User: The target is AseR, an HTH-type transcriptional repressor from Moorellaceae; the chain shown may be only one domain of it. Its sequence is: MTLKEWEKTFKALGQHLRLRIIALLAEQELCVCELEEILGITQPAISQHLRVLKEADLVWEEKVSQWVFYHLNKEKLAAVLQGWLAYLDVPLAEKKEFTADYHKLLQLLENPKVACRPPRKRGSKDGDR
The binder is a nanobody of 119 residues, and the starting design is: EVQLVESGGGLVQPGGSLRLSCAASGRTFSIIRMGWFRQAPGQEREFVALIKIKEDFTDYSDSAKGRFTISRDNAKNTVYLQMNSLKPEDTGVYFCAAKLKHDRGGDYWGQGTQVTVSS

Predicted structure:
């Protein structure tokens, strides 16, 4: 997977209502009318959120009679999240898309003249909150 | 895997009744929905009824509403279709279908049972 592909999935997940939809679909497949009843928002709004999730391949549709049931693509979600963590475990030196960033990091670590002032506050208030 | 076995088909006169059964075996704990479909000769398979296994949800085709009732016995992993007021146009092979949780593939299908409504 690429950084752009991870970005697309994280953007699809990064909305409170879509996280609620995902959690509900992890429990059971649901149609738009059932999601409307549970979530208390309009069907057009739910359909718009489902479209975002579907475009990220996080949900899929099943037509049965007049019903469209939405299912969580749990395999895709697991693969994306696990792949991201595994990608972060690969040493930065081995990631070709980070060659320039890695070289800058090495220069910073070996050049003591580039220093960050440690944040420290005495007797006033906590500045790290 | 899931295996589905239909039974209860047969020949009946118009206005009569039949009860179809569909027994599921294998990974039955993963089944989230079951349903009935039918296929008349020379026609596409059409939806008849569905039932969700873990909640009170049923639905019917327009032709089945008011005449057919889908029900379940979860202890036996069995779904029933009670068909009343049968008509000649109800003739066909009735298939049981099951959908498994998290399975993006199609439904699992039984072999079908013949229903013939004729005077």
């Amino acid at each position: 997977m690429t950084l752009k592909e991870w970005e697309k999935t994280f953007k699809a997940l990064g909305q409170h209502l879509r996280l609620r939809i995902i959690a509900l679909l992890a429990e059971q497949e649901l149609c738009v009318c059932e999601l409307e009843e549970i979530l208390g928002i309009t069907q057009p709004a739910i359909s718009q959120h489902l479209r975002v999730l579907k475009e990220a391949d996080l949900v899929w549709e099943e037509k049965v009679s007049q019903w469209v049931f939405y299912h969580l693509n749990k395999e895709k979600l697991a693969a994306v999240l696990q792949g991201w963590l595994a990608y972060l475990d690969v040493p930065l030196a081995e990631k070709k898309e980070f060659t320039a960033d890695y070289h800058k990091l090495l220069q910073l670590l070996e050049n003591p003249k580039v220093a960050c002032r440690p944040p420290r506050k005495r007797g006033s208030k906590d500045g790290d909150r | 895997e899931v295996q589905l076995v239909e039974s209860g088909g047969g020949l009946v006169q118009p206005g009569g009744s039949l009860r179809l059964s569909c027994a599921a075996s294998g990974r039955t704990f993963s089944i989230i929905r079951m349903g009935w479909f039918r296929q008349a000769p020379g026609q596409e398979r059409e939806f008849v009824a569905l039932i969700k296994i873990k909640e009170d949800f049923t639905d019917y085709s327009d032709s089945a509403k008011g005449r057919f009732t889908i029900s379940r016995d979860n202890a036996k992993n069995t779904v029933y279709l009670q068909m009343n007021s049968l008509k000649p146009e109800d003739t066909g092979v009735y298939f049981c279908a099951a959908k498994l949780k998290h399975d993006r593939g199609g439904d699992y299908w039984g072999q079908g049972t013949q229903v013939t409504v004729s005077s």
Where on the target does the binder sit, and what is known at the outset?

Model: The site to keep in mind combines a stretch around target residues Leu25 to Glu34 with a second one from Asp57 to Lys74. The first is rich in acid: Glu27, Glu29 and Glu34. The second offers aromatic surface at Trp60, Trp67 and Phe69, plus another acid, Glu62. For the starting design itself, the model does not settle on a reliable placement, so its contacts are unknown. All numbering runs sequentially along each chain. Both the structures and the binding outcomes here come from computation; nobody has measured them.

User: I need a binder at least as good as the baseline, which for now is the starting design. Does Leu50Pro + Lys99Arg clear that bar?

Model: Leu50 is in CDR2 and Lys99 in CDR3, and neither has a known contact yet. No, the variant is predicted to fall short, so the baseline stays. No dependable contacts appear afterwards either. Proline restricts the backbone, which may disturb CDR2, while Lys99Arg keeps the positive charge. The pair cannot be separated.

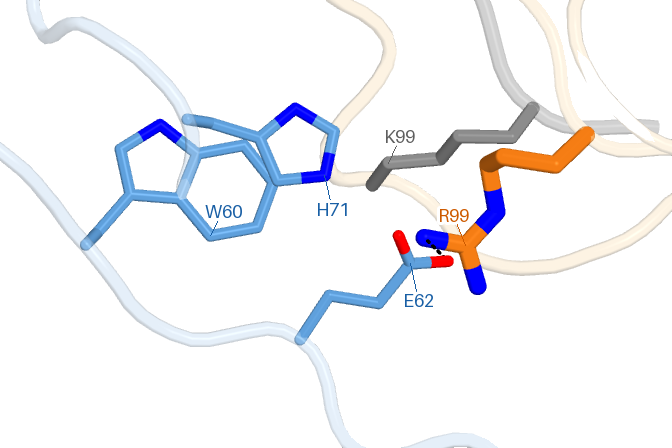
Close-up of the Lys99Arg change, with the old side chain in gray, the new one in orange, and target residues Trp60, Glu62 and His71 in blue. Dashes in these pictures mark polar contacts in a single prediction; the text goes by what most predictions agree on, which may be fewer bonds.

User: How would binding shift if the baseline took on Phe57Gln + Asp103Ile + Arg104Val?

Model: Phe57 is in CDR2, the other two in CDR3, and their contacts are still unresolved. Binding would probably weaken, so none of the three is kept. The new side chains have no reliable placement. The set removes an aromatic ring and two charges at once, a plausible cost against a surface with both aromatic and charged residues, but the contacts cannot confirm it.

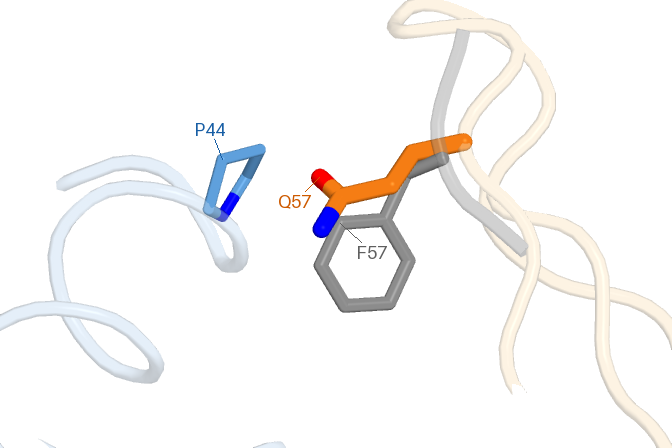
Close-up of the Phe57Gln change, with the old binder laid onto the new pose and target residue Pro44 drawn.

User: Does Phe57Ala + Arg104Lys weaken the interaction between binder and target?

Model: The old residues are the same Phe57 and Arg104, still without a trustworthy contact. Yes, the interaction is predicted to weaken, and the baseline is unchanged. Nothing firm can be said about the new contacts. Lysine keeps the positive charge at 104, whereas alanine removes the ring at 57, so the lost aromatic surface may matter more; that is an inference, not an isolated effect.

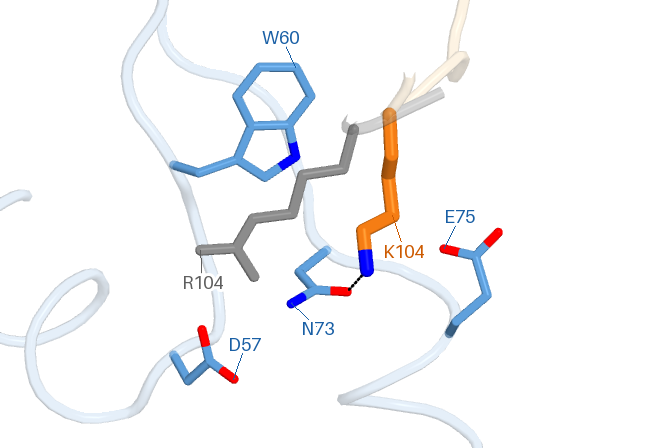
Close-up of the Arg104Lys change, with target residues Asp57, Trp60, Asn73 and Glu75 drawn.

User: Does the variant with Ile32Leu + Lys52Gly + Lys99Arg at least match the baseline?

Model: These changes touch all three loops: CDR1 at 32, CDR2 at 52 and CDR3 at 99. The old contacts are unknown. No, it is expected to fall short, and all three changes are dropped. The model again gives no dependable contacts. Glycine removes a positively charged side chain at 52, a possible handicap near so many acids, though the other two changes may contribute.

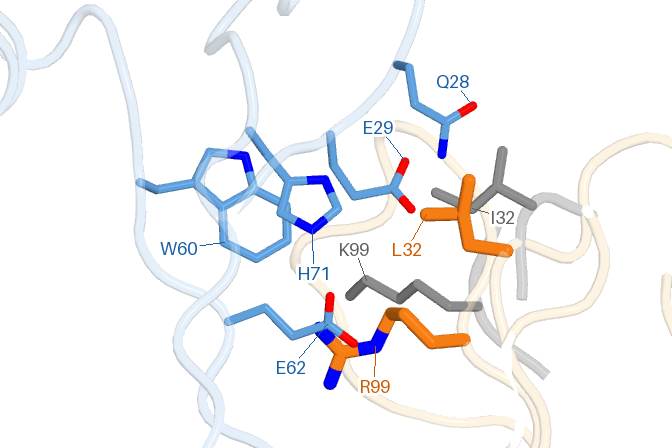
Close-up of the Ile32Leu and Lys99Arg changes, with target residues Gln28, Glu29, Trp60, Glu62 and His71 drawn.

User: How would binding shift with only Ile32Leu + Lys99Arg, leaving Lys52 alone?

Model: Ile32 and Lys99 start from the same unresolved position. Binding would probably weaken, so the starting design remains the baseline. Both substitutions are conservative: one greasy side chain for another, one positive charge for another. With no reliable contacts before or after, the structure does not explain the result.

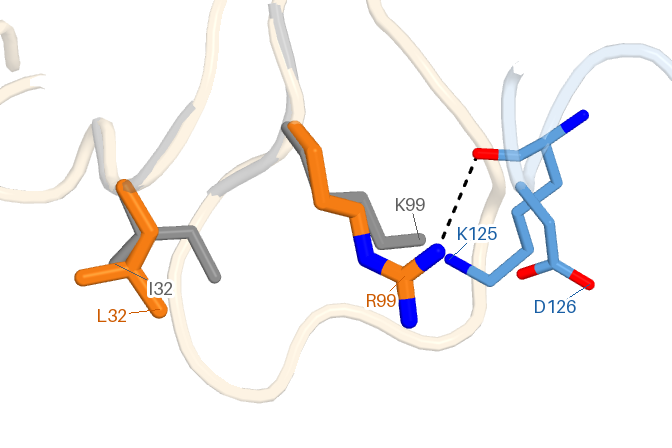
Close-up of the Ile32Leu and Lys99Arg changes, with the old binder laid onto the new pose and target residues Lys125 and Asp126 drawn.

User: Does Glu55Asp + Phe57His + Asp107Gly weaken the interaction?

Model: Glu55 and Phe57 are in CDR2 and Asp107 is in CDR3, none with an established contact. Yes, the prediction is weaker binding, and the changes are not carried forward. The new residues cannot be placed reliably. Asp55 keeps the negative charge of Glu55, while His57 is more polar than phenylalanine; either could be unhelpful here, but the trial does not say which.

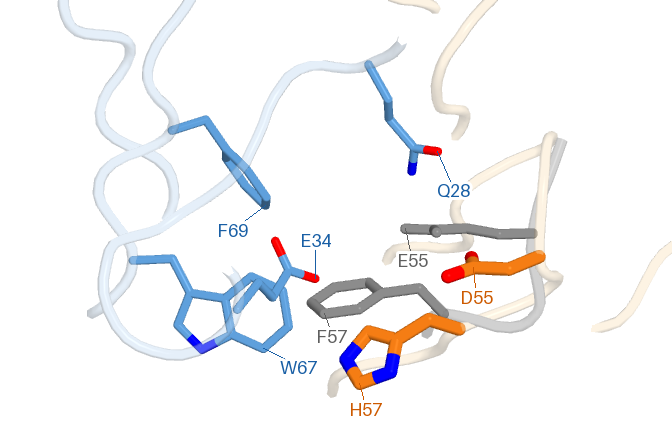
Close-up of the Glu55Asp and Phe57His changes, with target residues Gln28, Glu34, Trp67 and Phe69 drawn.

User: Does Lys54Arg + Glu55Ile give a binder at least as good as the baseline?

Model: Both positions are in CDR2, and their old contacts are unknown. Yes, and it is predicted to surpass the baseline, so both changes are carried forward. Now there are contacts to read: Arg54 forms a salt bridge with target Glu27, and Ile55 rests against target Gln28. Removing a negative charge beside an acidic patch probably helps, though the two changes cannot be credited separately.

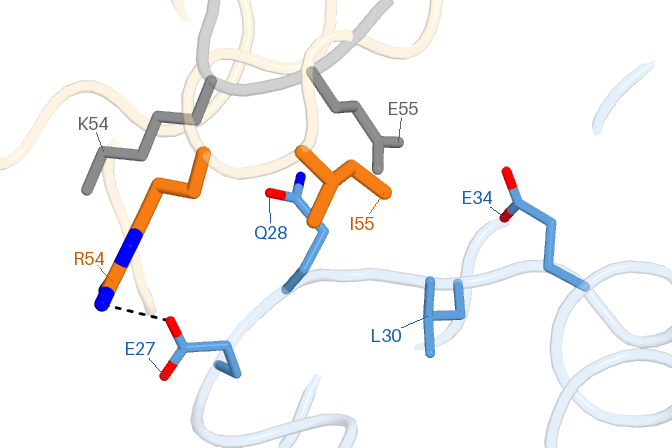
Close-up of the Lys54Arg and Glu55Ile changes, with target residues Glu27, Gln28, Leu30 and Glu34 drawn.

User: How would binding shift if this new baseline took on Ile32Leu + Lys52Arg?

Model: Ile32 makes a backbone hydrogen bond to target Gln28 and touches Glu29. Lys52 lies against Gln28 and Phe69, reaches the backbone of Glu29 with its side chain, and pairs with Glu34. Binding would probably strengthen, and both changes are kept. Arg52 holds the Glu29 backbone and Phe69 contacts and now has salt bridges to both Glu29 and Glu34. Leu32 still touches Glu29 but loses the backbone bond. The likely gain is arginine's fit between two acids, although Leu32 came with it.

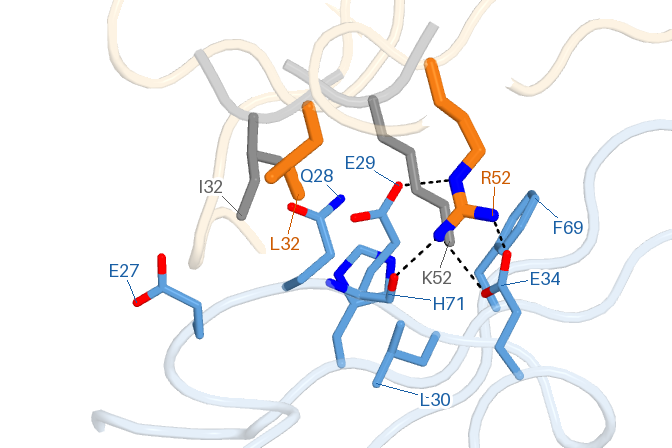
Close-up of the Ile32Leu and Lys52Arg changes, with target residues Glu27, Gln28, Glu29, Leu30, Glu34, Phe69 and His71 drawn.

User: Does Leu50Phe + Arg52Tyr weaken the interaction?

Model: Leu50 sits against target Val64, and Arg52 has the acid contacts just described. Yes, the interaction is predicted to weaken by a large margin, and the baseline stays. The reliable placement disappears, so no new contacts can be read. Tyrosine cannot replace arginine's positive charge opposite Glu29 and Glu34, a likely part of the loss; the bulkier Phe50 may also contribute.

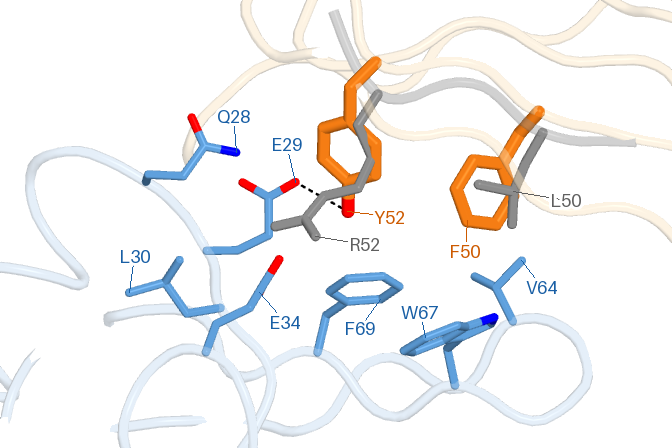
Close-up of the Leu50Phe and Arg52Tyr changes, with target residues Gln28, Glu29, Leu30, Glu34, Val64, Trp67 and Phe69 drawn.

User: Does Leu50Ile + Arg54Pro clear the bar set by the baseline?

Model: Leu50 touches Val64; Arg54 pairs with Glu27 and also bonds to that residue's backbone. No, it is predicted to fall short, and neither change is kept. Ile50 shifts to Phe69, while Pro54 makes only slight contact with Gln28. Arg33 gains contacts with Glu29 and Phe69, but Arg52 loses its Glu29 salt bridge and Phe57 leaves Phe69. Losing the charge at 54 is a reasonable explanation, not a proven one.

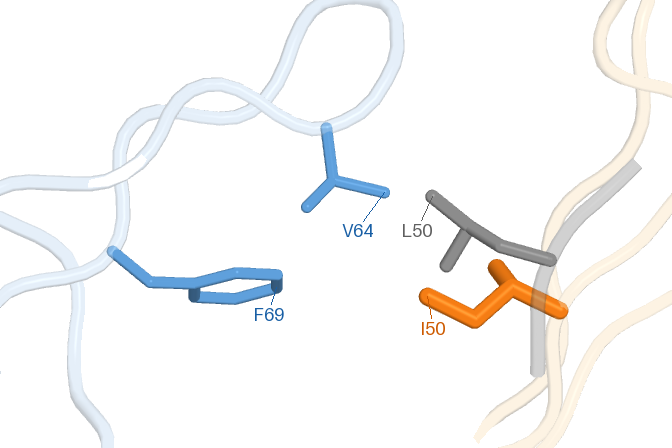
Close-up of the Leu50Ile change, with target residues Val64 and Phe69 drawn.

User: How would binding shift with Ile53Trp + Lys99Arg + Asp107Leu?

Model: Ile53, in CDR2, has no steady contact. Lys99 lies against target Trp60, Glu62 and His71, and Asp107 places a negative charge near Glu62, which is also negative. Binding would probably strengthen by a large margin, and all three changes are carried forward. Arg99 now forms a salt bridge with Glu62 while still touching Trp60 and His71. Leu107 grazes Glu62 without the like charge, and Trp53 has no steady contact. Better charge matching around Glu62 is the likely reason, shared between 99 and 107; the role of Trp53 is unexplained.

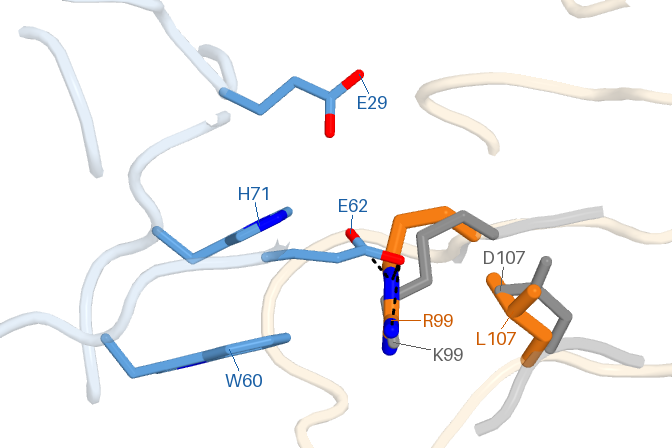
Close-up of the Lys99Arg and Asp107Leu changes, with target residues Glu29, Trp60, Glu62 and His71 drawn.

User: Does Phe57Tyr + Arg99Ile weaken the interaction with this baseline?

Model: Phe57 rests against target Trp67 and Phe69, and Arg99 holds Glu62 between Trp60 and His71. Yes, the predicted weakening is large, and the baseline stands. Neither new residue has a dependable contact. Isoleucine cannot pair with Glu62, which probably hurts, but Tyr57 was changed too and its share is unknown.

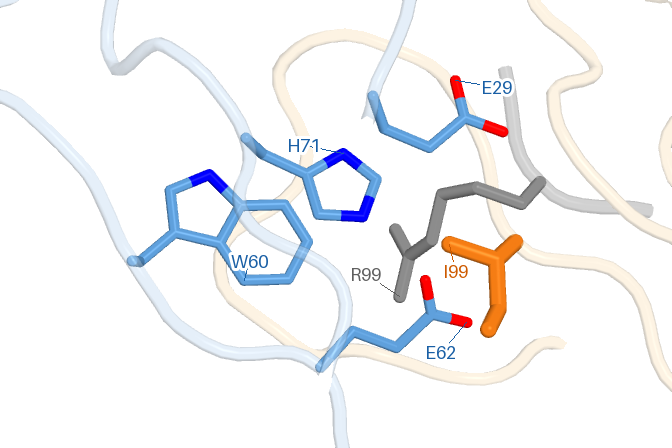
Close-up of the Arg99Ile change, with target residues Glu29, Trp60, Glu62 and His71 drawn.

User: Is the Arg33Gly + Phe57Leu variant at least as good as the baseline?

Model: Arg33, in CDR1, forms salt bridges with target Glu29 and Glu62 and touches Phe69; Phe57 covers Trp67 and Phe69. No, it is predicted to fall far short, and both changes are dropped. The placement is no longer reliable. Glycine gives up a charge facing two acids, and leucine gives up an aromatic ring. Either loss could matter.

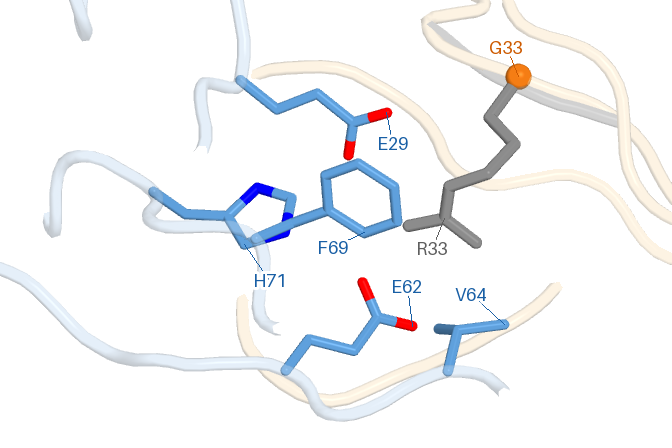
Close-up of the Arg33Gly change, with the variant laid onto the baseline's pose and target residues Glu29, Glu62, Val64, Phe69 and His71 drawn.

User: How would binding shift with Arg33Met + Asp59Gly?

Model: Arg33 has the same two acid partners. Asp59, in CDR2, hydrogen-bonds to target Ser65 and Trp67 and lies against Trp67. Binding would probably weaken by a large margin, so the baseline is unchanged. No trustworthy contacts remain to compare. Methionine offers bulk but no charge for Glu29 and Glu62, a likely cost, with the loss of Asp59's polar group as a possible second one.

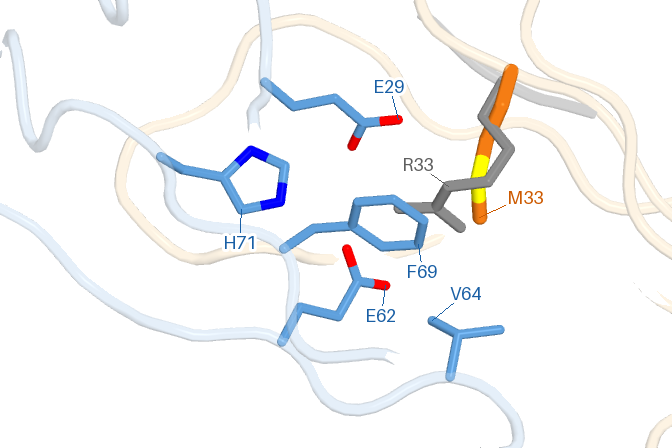
Close-up of the Arg33Met change, with the variant laid onto the baseline's pose and target residues Glu29, Glu62, Val64, Phe69 and His71 drawn.

User: Does Arg54Glu + Arg99Glu + His102Tyr weaken the interaction?

Model: Arg54 pairs with Glu27 and Arg99 with Glu62. His102, in CDR3, bonds to the backbone of target Ala26 and touches Ala26 and Lys74. Yes, a large weakening is predicted, and none of the changes is kept. The contacts can no longer be placed with confidence. Two of the changes set glutamate against glutamate, so repulsion is the likely reason; the effect of Tyr102 cannot be separated.

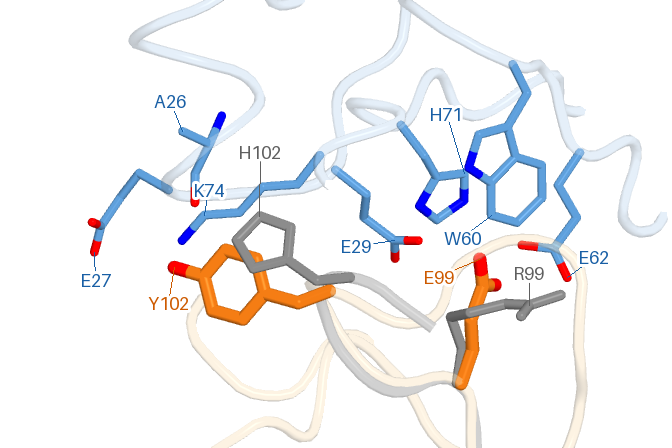
Close-up of the Arg99Glu and His102Tyr changes, with the variant laid onto the baseline's pose and target residues Ala26, Glu27, Glu29, Trp60, Glu62, His71 and Lys74 drawn.

User: Would Ile55Met + Asp59Tyr match or beat the baseline?

Model: Ile55 touches Gln28, and Asp59 has its hydrogen bonds to Ser65 and Trp67. No, it is predicted to fall short, and the baseline stays. Met55 keeps the Gln28 contact. Tyr59 still lies against Ser65 and Trp67 but without the hydrogen bonds, and Leu50 additionally reaches Phe69. The lost polar contacts are the likelier cause, though Met55 is not ruled out.

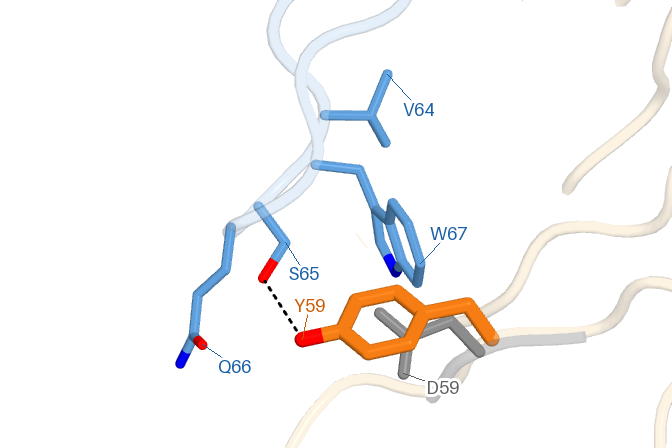
Close-up of the Asp59Tyr change, with target residues Val64, Ser65, Gln66 and Trp67 drawn.

User: Which design is the overall best, then?

Model: It is the baseline from the Ile53Trp + Lys99Arg + Asp107Leu trial, which also carries Ile32Leu, Lys52Arg, Lys54Arg and Glu55Ile. It is predicted to bind far better than the starting design, with moderate confidence in its modelled interface. Its sequence is: EVQLVESGGGLVQPGGSLRLSCAASGRTFSILRMGWFRQAPGQEREFVALIRWRIDFTDYSDSAKGRFTISRDNAKNTVYLQMNSLKPEDTGVYFCAARLKHDRGGLYWGQGTQVTVSS

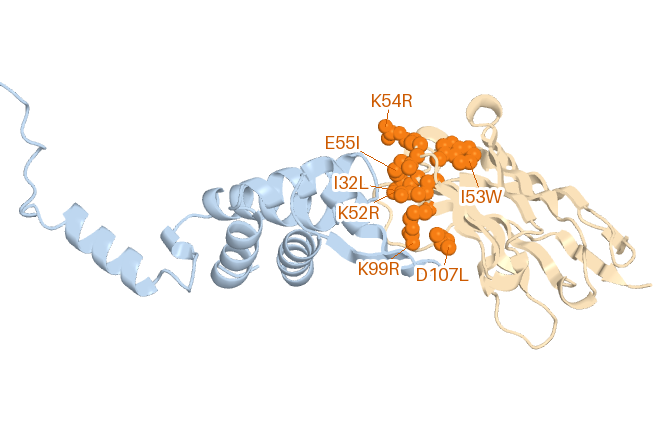
The whole final complex, with the target in pale blue, the binder in pale orange, and the side chains that differ from the start shown as orange spheres.

User: What does this target want from a binder?

Model: Above all, the predictions favor positive charge placed against its acids. Arginine suits binder positions 33, 52, 54 and 99, which face Glu29 and Glu62, Glu29 and Glu34, Glu27, and Glu62 respectively. Every trial that removed one of these charges is predicted to be worse, though always alongside other changes. Arginine at 99 is not enough by itself: Lys99Arg also appears in weaker variants of the starting design, so its value seems to depend on the surroundings.

Position 57 favors phenylalanine against Trp67 and Phe69; every replacement tried there came in a weaker combination, including tyrosine. Position 50 favors leucine beside Val64, with the same caveat. At 55, an uncharged, greasy side chain suits Gln28 better than an acid appears to. Position 59 favors aspartate, whose hydrogen bonds to Ser65 and Trp67 are not replaced by tyrosine's bulk.

In CDR3, Lys101 and His102 reach the backbones of Glu27 and Ala26, and Arg104 pairs with Asp57 beside Trp60. These look worth keeping, but Lys101 was never varied and the other two were never tested alone.

What the predictions advise against is negative charge facing Glu27 or Glu62, and neutral side chains where an arginine meets an acid.